Designing a nanobody against a pyridoxal-phosphate dependent enzyme

The surface this nanobody covers is made of helical segments, their adjoining loops and a bit of strand, where alanine, leucine, proline and tyrosine lie among charged arginines and aspartates. It belongs to a pyridoxal-phosphate dependent enzyme from Actinomycetes, and the sequence shown may be a single domain of that protein.

Target sequence: MPLPNPPDVPTTVHSHITDAIRAPSLIRLSDNVVLLRFETLKIYAALGAVRALLADGTIRPGDTLVDSSSGIYALALAMVCHRYDLRCHIIASTTVTPTIRAQLEILGATVDQMPAEHDLRLDQNRRVERVRQLLRANPGMHWMRQYHDPVH

Starting nanobody: QVQLQESGGGLVQAGGSLRLSCAASGSIYKIIAMGWYRQAPGKEREFVAGITIDGYTLYADSVKGRFTISRDNAKNTVYLQMNSLKPEDTAVYYCAVKAVLPGVSPYDPNNPNRYWGQGTQVTVSS

Predicted starting complex, target first:
Amino acid sequence: MPLPNPPDVPTTVHSHITDAIRAPSLIRLSDNVVLLRFETLKIYAALGAVRALLADGTIRPGDTLVDSSSGIYALALAMVCHRYDLRCHIIASTTVTPTIRAQLEILGATVDQMPAEHDLRLDQNRRVERVRQLLRANPGMHWMRQYHDPVH
Amino acid sequence: QVQLQESGGGLVQAGGSLRLSCAASGSIYKIIAMGWYRQAPGKEREFVAGITIDGYTLYADSVKGRFTISRDNAKNTVYLQMNSLKPEDTAVYYCAVKAVLPGVSPYDPNNPNRYWGQGTQVTVSS
Repeated sequence: MPLPNPPDVPTTVHSHITDAIRAPSLIRLSDNVVLLRFETLKIYAALGAVRALLADGTIRPGDTLVDSSSGIYALALAMVCHRYDLRCHIIASTTVTPTIRAQLEILGATVDQMPAEHDLRLDQNRRVERVRQLLRANPGMHWMRQYHDPVH
Repeated sequence: QVQLQESGGGLVQAGGSLRLSCAASGSIYKIIAMGWYRQAPGKEREFVAGITIDGYTLYADSVKGRFTISRDNAKNTVYLQMNSLKPEDTAVYYCAVKAVLPGVSPYDPNNPNRYWGQGTQVTVSS
């Protein structure tokens, strides 16, 4: 629980050490509402990584970020790219559901989903190879490897 | 279209302080990030400090604890407070702004999306 400022009712939700982790927005439903409620650390990892790359000049608006994760980080990355006017290209695991794929596409991400595959190690290896192929063809793209920590 | 006005450089004794400013003007839709870079003679330009529109800051290891970056969004201005200056901090300091302009796609390959100032000299004497 991040140590929060006292809870502010109208504009920010922050709280004690653990509350800030679970405090993204709740959204009304219906009328074209996308409910993006985050209780995962993946959004903070993606946000931290992208902010660092923007701050140190490695990336700029309009650049393409590439990810090959299992879906949760990919969704987080797509939201962060939307925030900062970046392109998001996802090499999606065969296990990504139609719902997650649709969410990525609504956020404007390009989704390349791997063909059906029961062996998840083979799927992961194929995704990494697909990313390398993409980067060889597009050397200006930036590979967002799955992060355990924020990029400094 | 985007003009960067840098100020605050000069000559200072080791251990002293300087404050650099950089004001961005012109037709700007959104500033994504602002930052400072430096280039000493015979060296490559290197990152010093950066700040995103939402306040995230990053520092090169060589300046952490001595330099502080800040911004005034209302004035589109970034500042670099440089304390405990050392002779190795001597360089031309460049402001950089990452911005999206009105009516220009950030995805247009002809749009630079990053704009540089002309630089201001900082000289730290021993």

Residues are numbered sequentially along each chain, not by an antibody scheme. Every change is made in the binder, whose binding loops are CDR1, CDR2 and CDR3, and each round starts from and is compared with the best design so far. All structures and outcomes here reflect a computer model's view of the interface, not laboratory measurements.

1. What does G50P/Y107G, in CDR2 and CDR3, do to the starting design? Prediction: binding is much weaker, and the pair is dropped. Binder Y107 starts out lying against target G62, D85, L86 and R87, while binder G50 only grazes target A55. The variant cannot be placed reliably on the target. Glycine removes a broad aromatic surface and proline constrains the backbone, so either could be responsible.

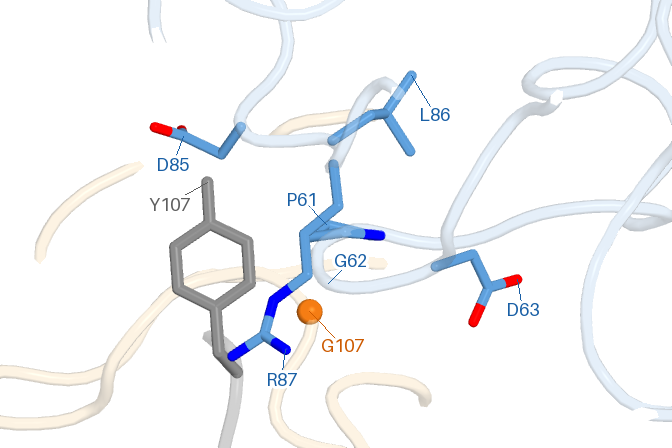
Y107G is overlaid on the earlier pose near target G62, D85, L86 and R87, with the old side chain gray, the new one orange and target residues blue. These views use one predicted model apiece and draw its polar contacts as dashes; the text follows the consensus of the predictions, so the two can differ.

2. How does the CDR3 pair Y107E/N113V fare? Prediction: it is expected to reduce affinity sharply. Binder N113 rests on target P61 and hydrogen bonds to its backbone, a bond that a valine side chain cannot make. Glutamate meanwhile replaces the tyrosine ring with a negative charge. No dependable binding mode emerges, and the two effects cannot be separated.

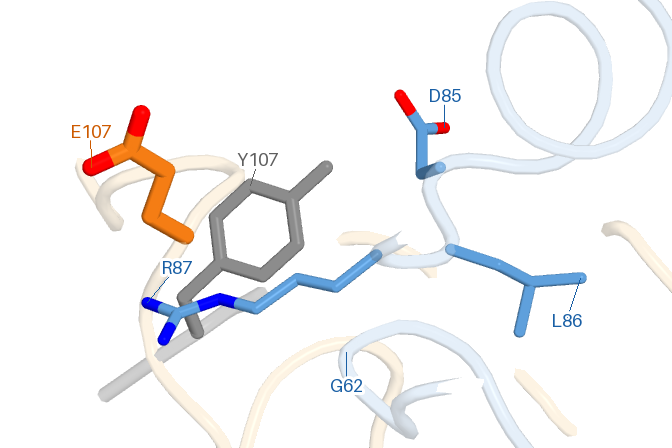
Y107E is superimposed on the earlier pose beside target G62, D85, L86 and R87.

3. What about Y107D on its own? Prediction: the effect is strongly negative. The binder's position becomes uncertain, this time through a single change. Aspartate is probably too short to cover the target's G62 and D85 to R87 stretch as tyrosine does, and its charge may be repelled by target D85.

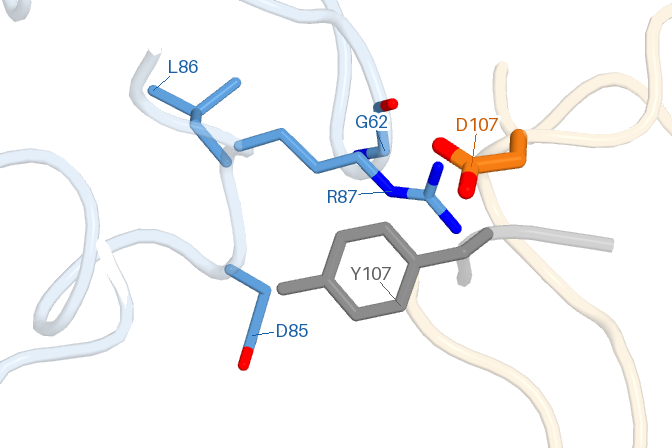
Y107D is shown on the earlier pose with target G62, D85, L86 and R87.

4. What follows from adding a methyl group in CDR2 with G50A? Prediction: binding is far weaker, so the starting design stays. Binder G50 makes only glancing contact with target A55, yet the alanine variant has no convincing fit. Glycine may leave necessary room or allow a backbone shape the loop needs; the contacts alone do not settle it.

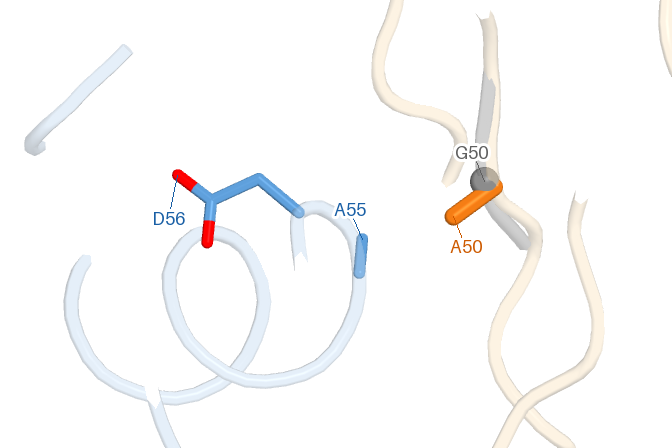
G50A is overlaid on the earlier pose next to target A55 and D56.

5. What happens with K30R/K98F, in CDR1 and CDR3? Prediction: binding is stronger, and this becomes the best design so far. Binder R30 keeps the salt bridge to target D85 and adds a hydrogen bond to the backbone of target R83, though it also approaches that residue's positive charge. Binder F98 lies against target G57, R60 and P61 as the lysine did, but gives up a hydrogen bond to the backbone of target L54. Elsewhere, binder T52 gains contact with target A55 and binder I53 with target Y84, while binder R114 loses its hydrogen bond to the backbone of target G57. A neutral ring may suit the surroundings of target R60 better than a positive lysine, but neither change can be credited alone.

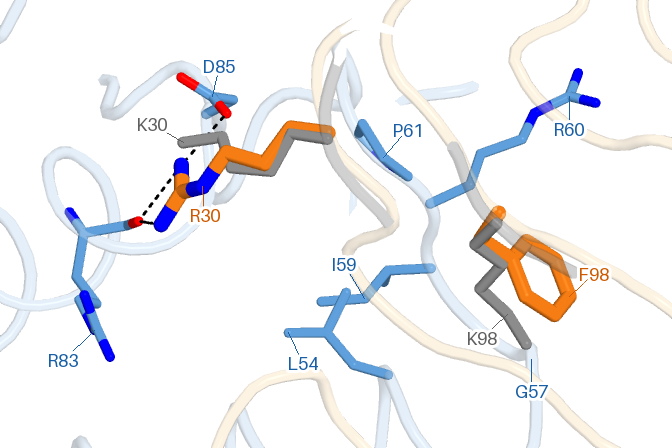
K98F and K30R appear with target L54, G57, R60, P61, R83 and D85.

6. Where does the CDR2 pair G50P/Y56L lead? Prediction: the effect is large and negative. Binder Y56 covers R51, A52 and A55 on a target helix, and leucine lacks its flat face. The variant has no trustworthy placement. Since even alanine is poorly tolerated at binder position 50, proline could account for this, leaving the leucine's role unknown.

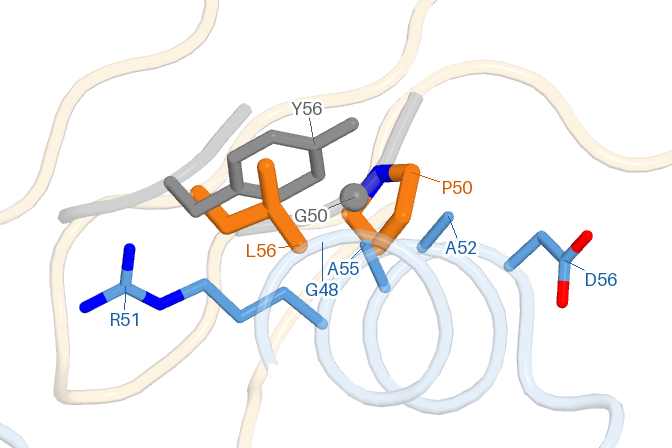
Y56L and G50P are laid over the earlier pose near target R51, A52, A55 and D56.

7. How do the neighboring CDR2 changes T52D/I53L play out? Prediction: they are expected to reduce affinity greatly. Binder T52 sits against target R51 and A55, and binder I53 against target Y84. After the swap, no clear arrangement is found. Aspartate adds a charge and leucine moves a side-chain branch, either of which might disturb the fit.

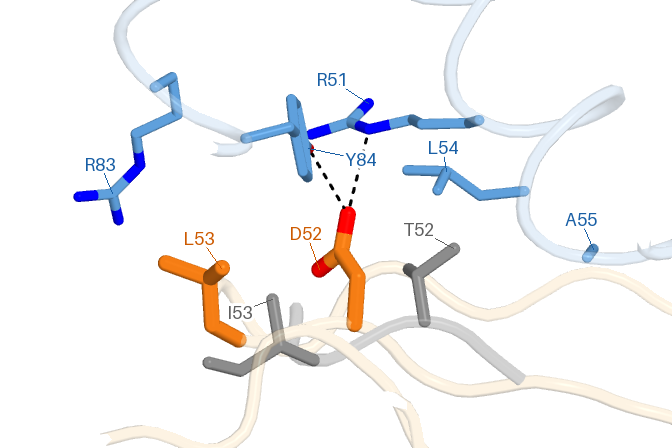
T52D and I53L are drawn with target R51, L54, A55, R83 and Y84.

8. What comes of D54E/N113K, in CDR2 and CDR3? Prediction: binding is much weaker. Binder D54 forms a salt bridge with target R51, and both touches and hydrogen bonds to target Y84. Glutamate keeps the charge but may overreach these partners. Lysine could forfeit binder N113's hydrogen bond to target P61. With no reliable structure for the pair, both explanations remain tentative.

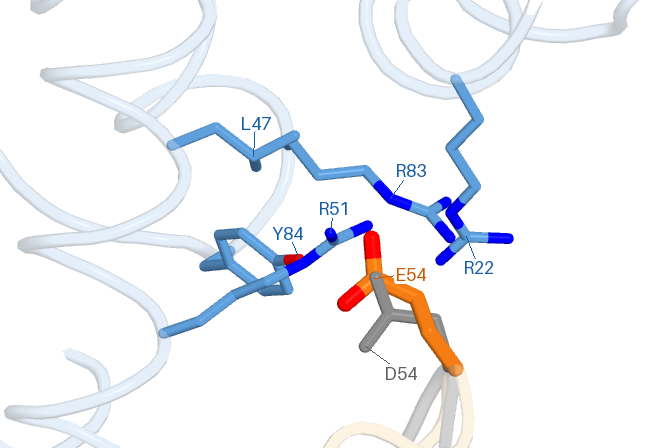
D54E is set on the earlier pose near target R51, R83 and Y84.

9. What does T52D do by itself? Prediction: the effect is strongly negative. The binder again lacks a well-defined position, so the aspartate is enough to account for round 7. Although target R51 offers an opposite charge, binder position 52 also faces the nonpolar target A55, and stripping water from a carboxylate there probably costs too much.

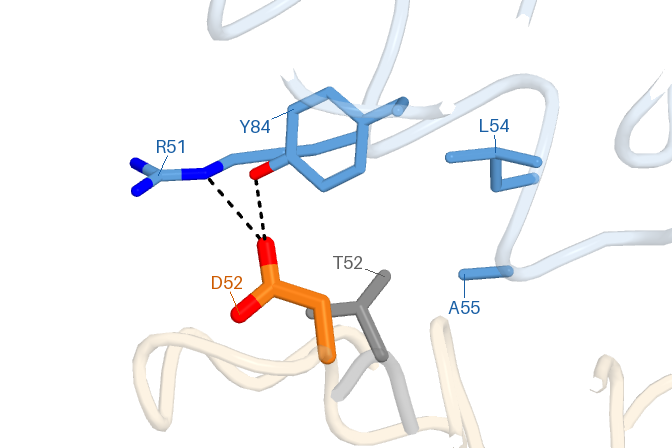
T52D is shown among target R51, L54, A55 and Y84.

10. How does the design respond to I32G/F98M, in CDR1 and CDR3? Prediction: the pair is expected to reduce affinity substantially. Binder I32 nestles against target L54, P61 and Y84, and glycine would leave that nonpolar patch uncovered. Methionine puts a flexible chain where the ring meets target G57, R60 and P61. Either loss could explain why the complex is no longer modelled with confidence.

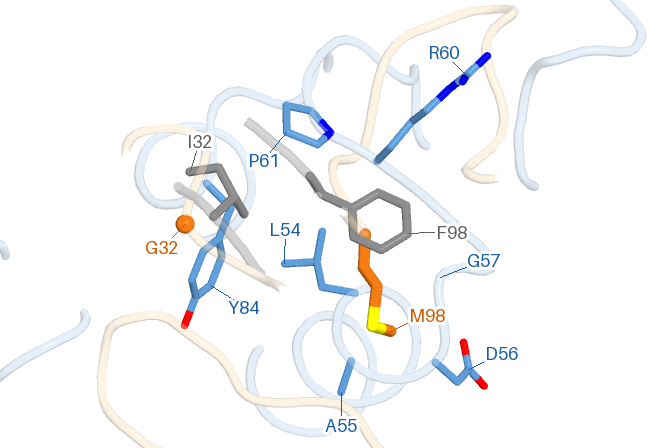
F98M and I32G are overlaid on the earlier pose with target L54, G57, R60, P61 and Y84.

11. What is the result of F98K/P106S, both in CDR3? Prediction: binding is far weaker. Lysine replaces the ring beside target R60 and P61, and serine replaces a proline that just brushes target P61, G62 and D85. No credible binding mode remains. The starting design accommodates lysine at this position, so the serine or the combination may matter; the contacts give no clear answer.

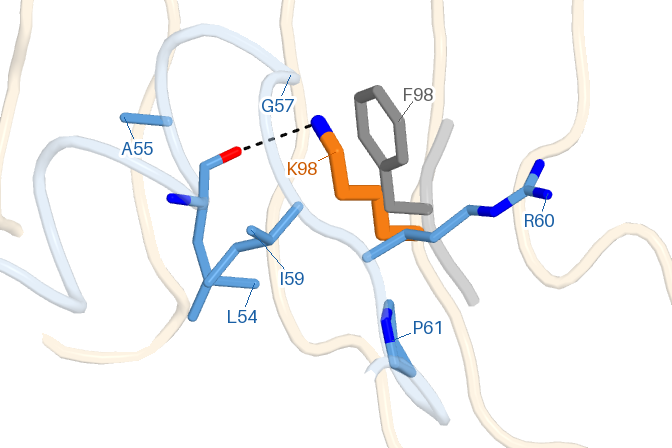
F98K appears beside target L54, G57, R60 and P61.

12. And what of P106A in CDR3? Prediction: the effect is positive, and the change is carried forward. Binder A106 only skims target P61 and G62, losing proline's faint contact with target D85, while binder R114 now leans on target R60. So little direct contact suggests an indirect benefit, perhaps from the loop settling differently without proline's constraint.

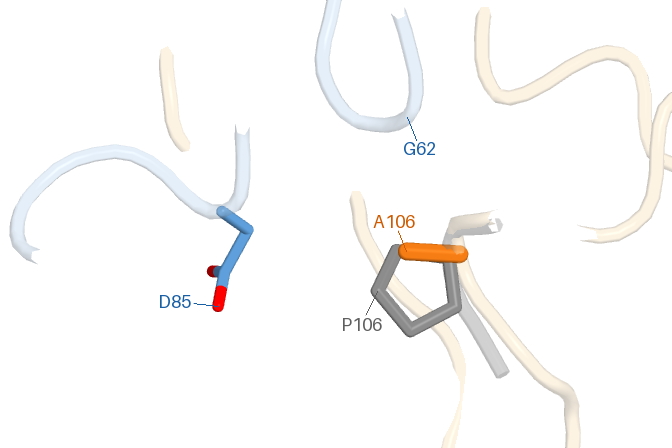
P106A is drawn with target G62 and D85.

13. What happens when R30W/L58Y brings aromatic rings into CDR1 and CDR2? Prediction: binding is much weaker. Tryptophan cannot reproduce binder R30's salt bridge to target D85, and tyrosine may crowd the spot where binder L58 meets target A52, A55 and D56. The variant's placement is too uncertain to tell which matters more.

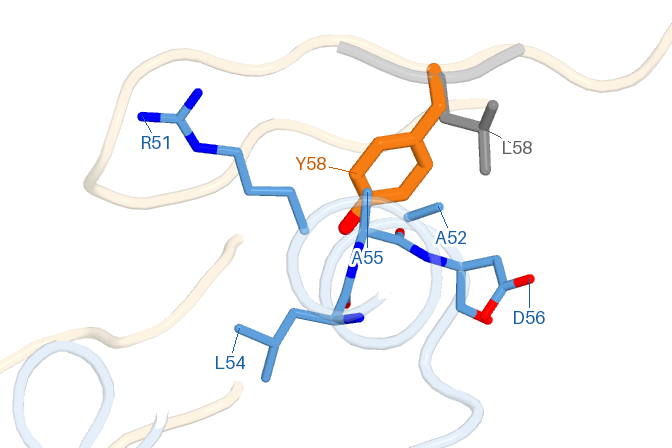
L58Y is superimposed on the earlier pose near target A52, A55 and D56.

14. How does Y56R in CDR2 turn out? Prediction: it is expected to reduce affinity markedly. The binder's tyrosine lies across target R51, A52 and A55, whereas the arginine variant finds no settled fit. Losing the ring's packing while bringing a positive charge toward target R51 is a plausible cause.

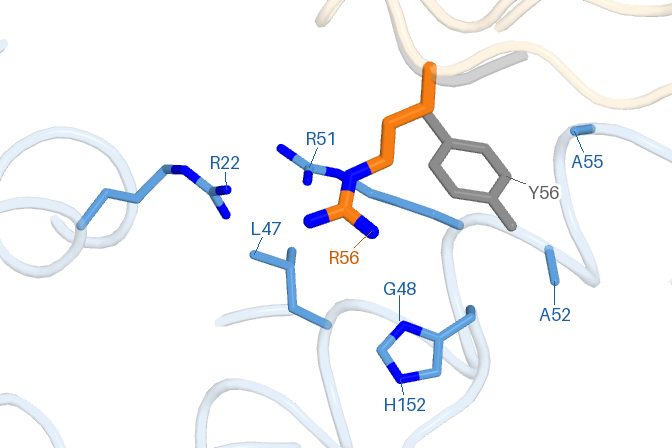
Y56R is placed on the earlier pose with target R22, R51, A52 and A55.

15. What does I32F/G50K, in CDR1 and CDR2, bring? Prediction: the effect is heavily negative. Phenylalanine may be too bulky for binder I32's place against target L54, P61 and Y84, and lysine adds a long charged chain where glycine sits near target A55. The complex is poorly defined, and given round 4, the lysine alone might suffice.

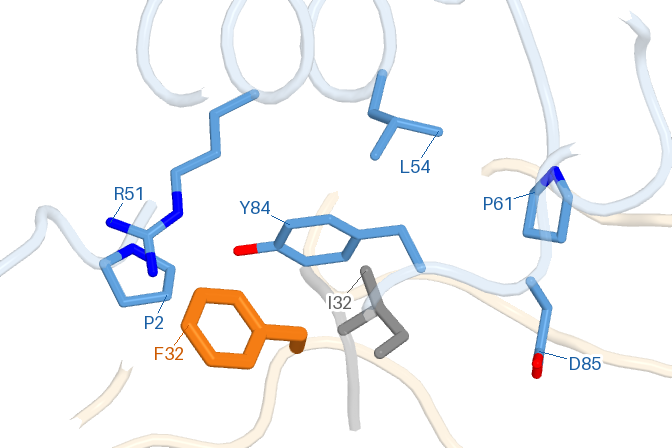
I32F is shown with target L54, P61, Y84 and D85.

16. What if the only change is I32R? Prediction: binding is far weaker. The binder adopts a different pose, with its R32 forming a salt bridge to target E105 close to the like-charged target R101. The original patch of target L54, P61 and Y84 probably disfavors a charge, and the new salt bridge does not appear to compensate.

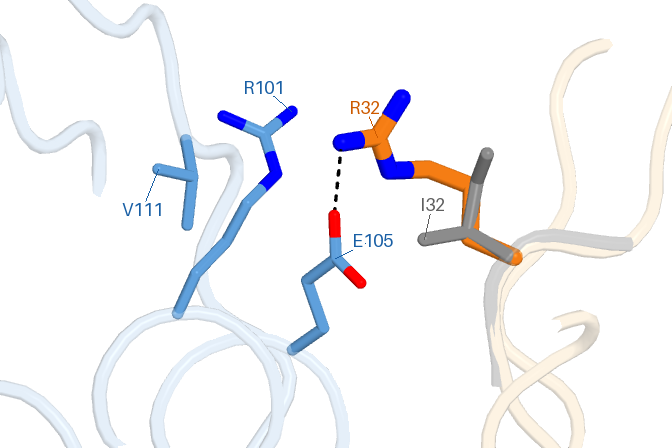
I32R is shown near target R101, E105 and V111, with the old binder laid onto the new pose.

17. What do the CDR2 changes T52I/L58K produce? Prediction: they are expected to enhance affinity, and both are kept. Binder I52 retains threonine's contacts with target R51 and A55 and also reaches target L54 and Y84. Binder K58 gives up leucine's contacts with target A52 and A55, but stays against target D56 and forms a salt bridge with it. Binder D54 loses its packing against target Y84 while keeping the hydrogen bond. Fuller nonpolar contact and charge pairing may both help, though neither is tested alone.

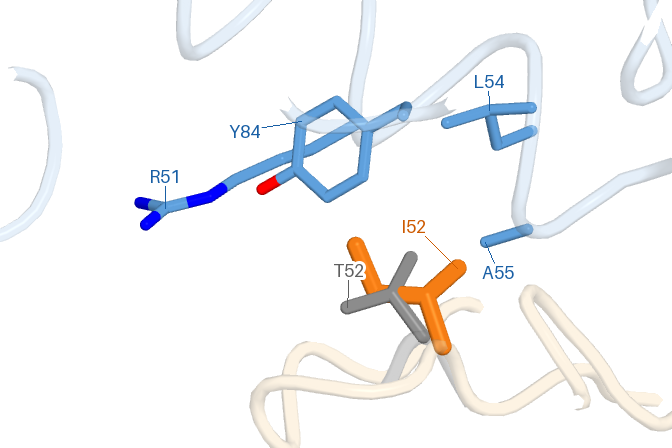
T52I is drawn among target R51, L54, A55 and Y84.

The best design overall is the one from round 17, carrying K30R/T52I/L58K/K98F/P106A. Its predicted binding is much stronger than that of the starting nanobody, and its interface is modelled with moderate confidence.

Final sequence: QVQLQESGGGLVQAGGSLRLSCAASGSIYRIIAMGWYRQAPGKEREFVAGIIIDGYTKYADSVKGRFTISRDNAKNTVYLQMNSLKPEDTAVYYCAVFAVLPGVSAYDPNNPNRYWGQGTQVTVSS

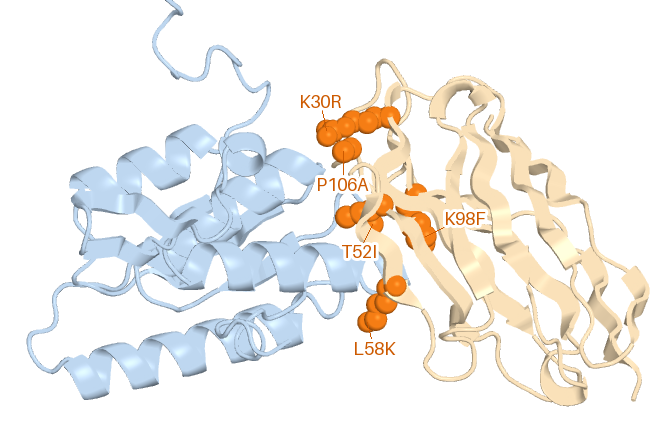
The whole final complex shows the target in pale blue and the binder in pale orange, with side chains that differ from the start as orange spheres.

What, then, does this target want from a binder? The predictions favor nonpolar side chains of suitable size over its helix and loops: binder I32 on target L54 and P61, binder I52 on target L54, A55 and Y84, and binder F98 on target G57, R60 and P61. They also favor tyrosine at binder position 56, across the helix, and at 107, over target G62 and D85 to R87.

Around this packing, the favored design pairs opposite charges: binder R30 with target D85, binder D54 with target R51, and binder K58 with target D56. It keeps hydrogen bonds from binder N113 and framework Y37 to the target backbone, along with glycine at binder position 50 and alanine at 106. Support for binder R30, I52, K58 and F98 comes only from paired changes.

The clearest things to avoid, judging from single changes in the binder, are aspartate at 52 or 107, arginine at 32 or 56, and even a small side chain at 50. Overall, the predictions favor keeping the main packing positions uncharged and placing charges where they can reach an opposite partner.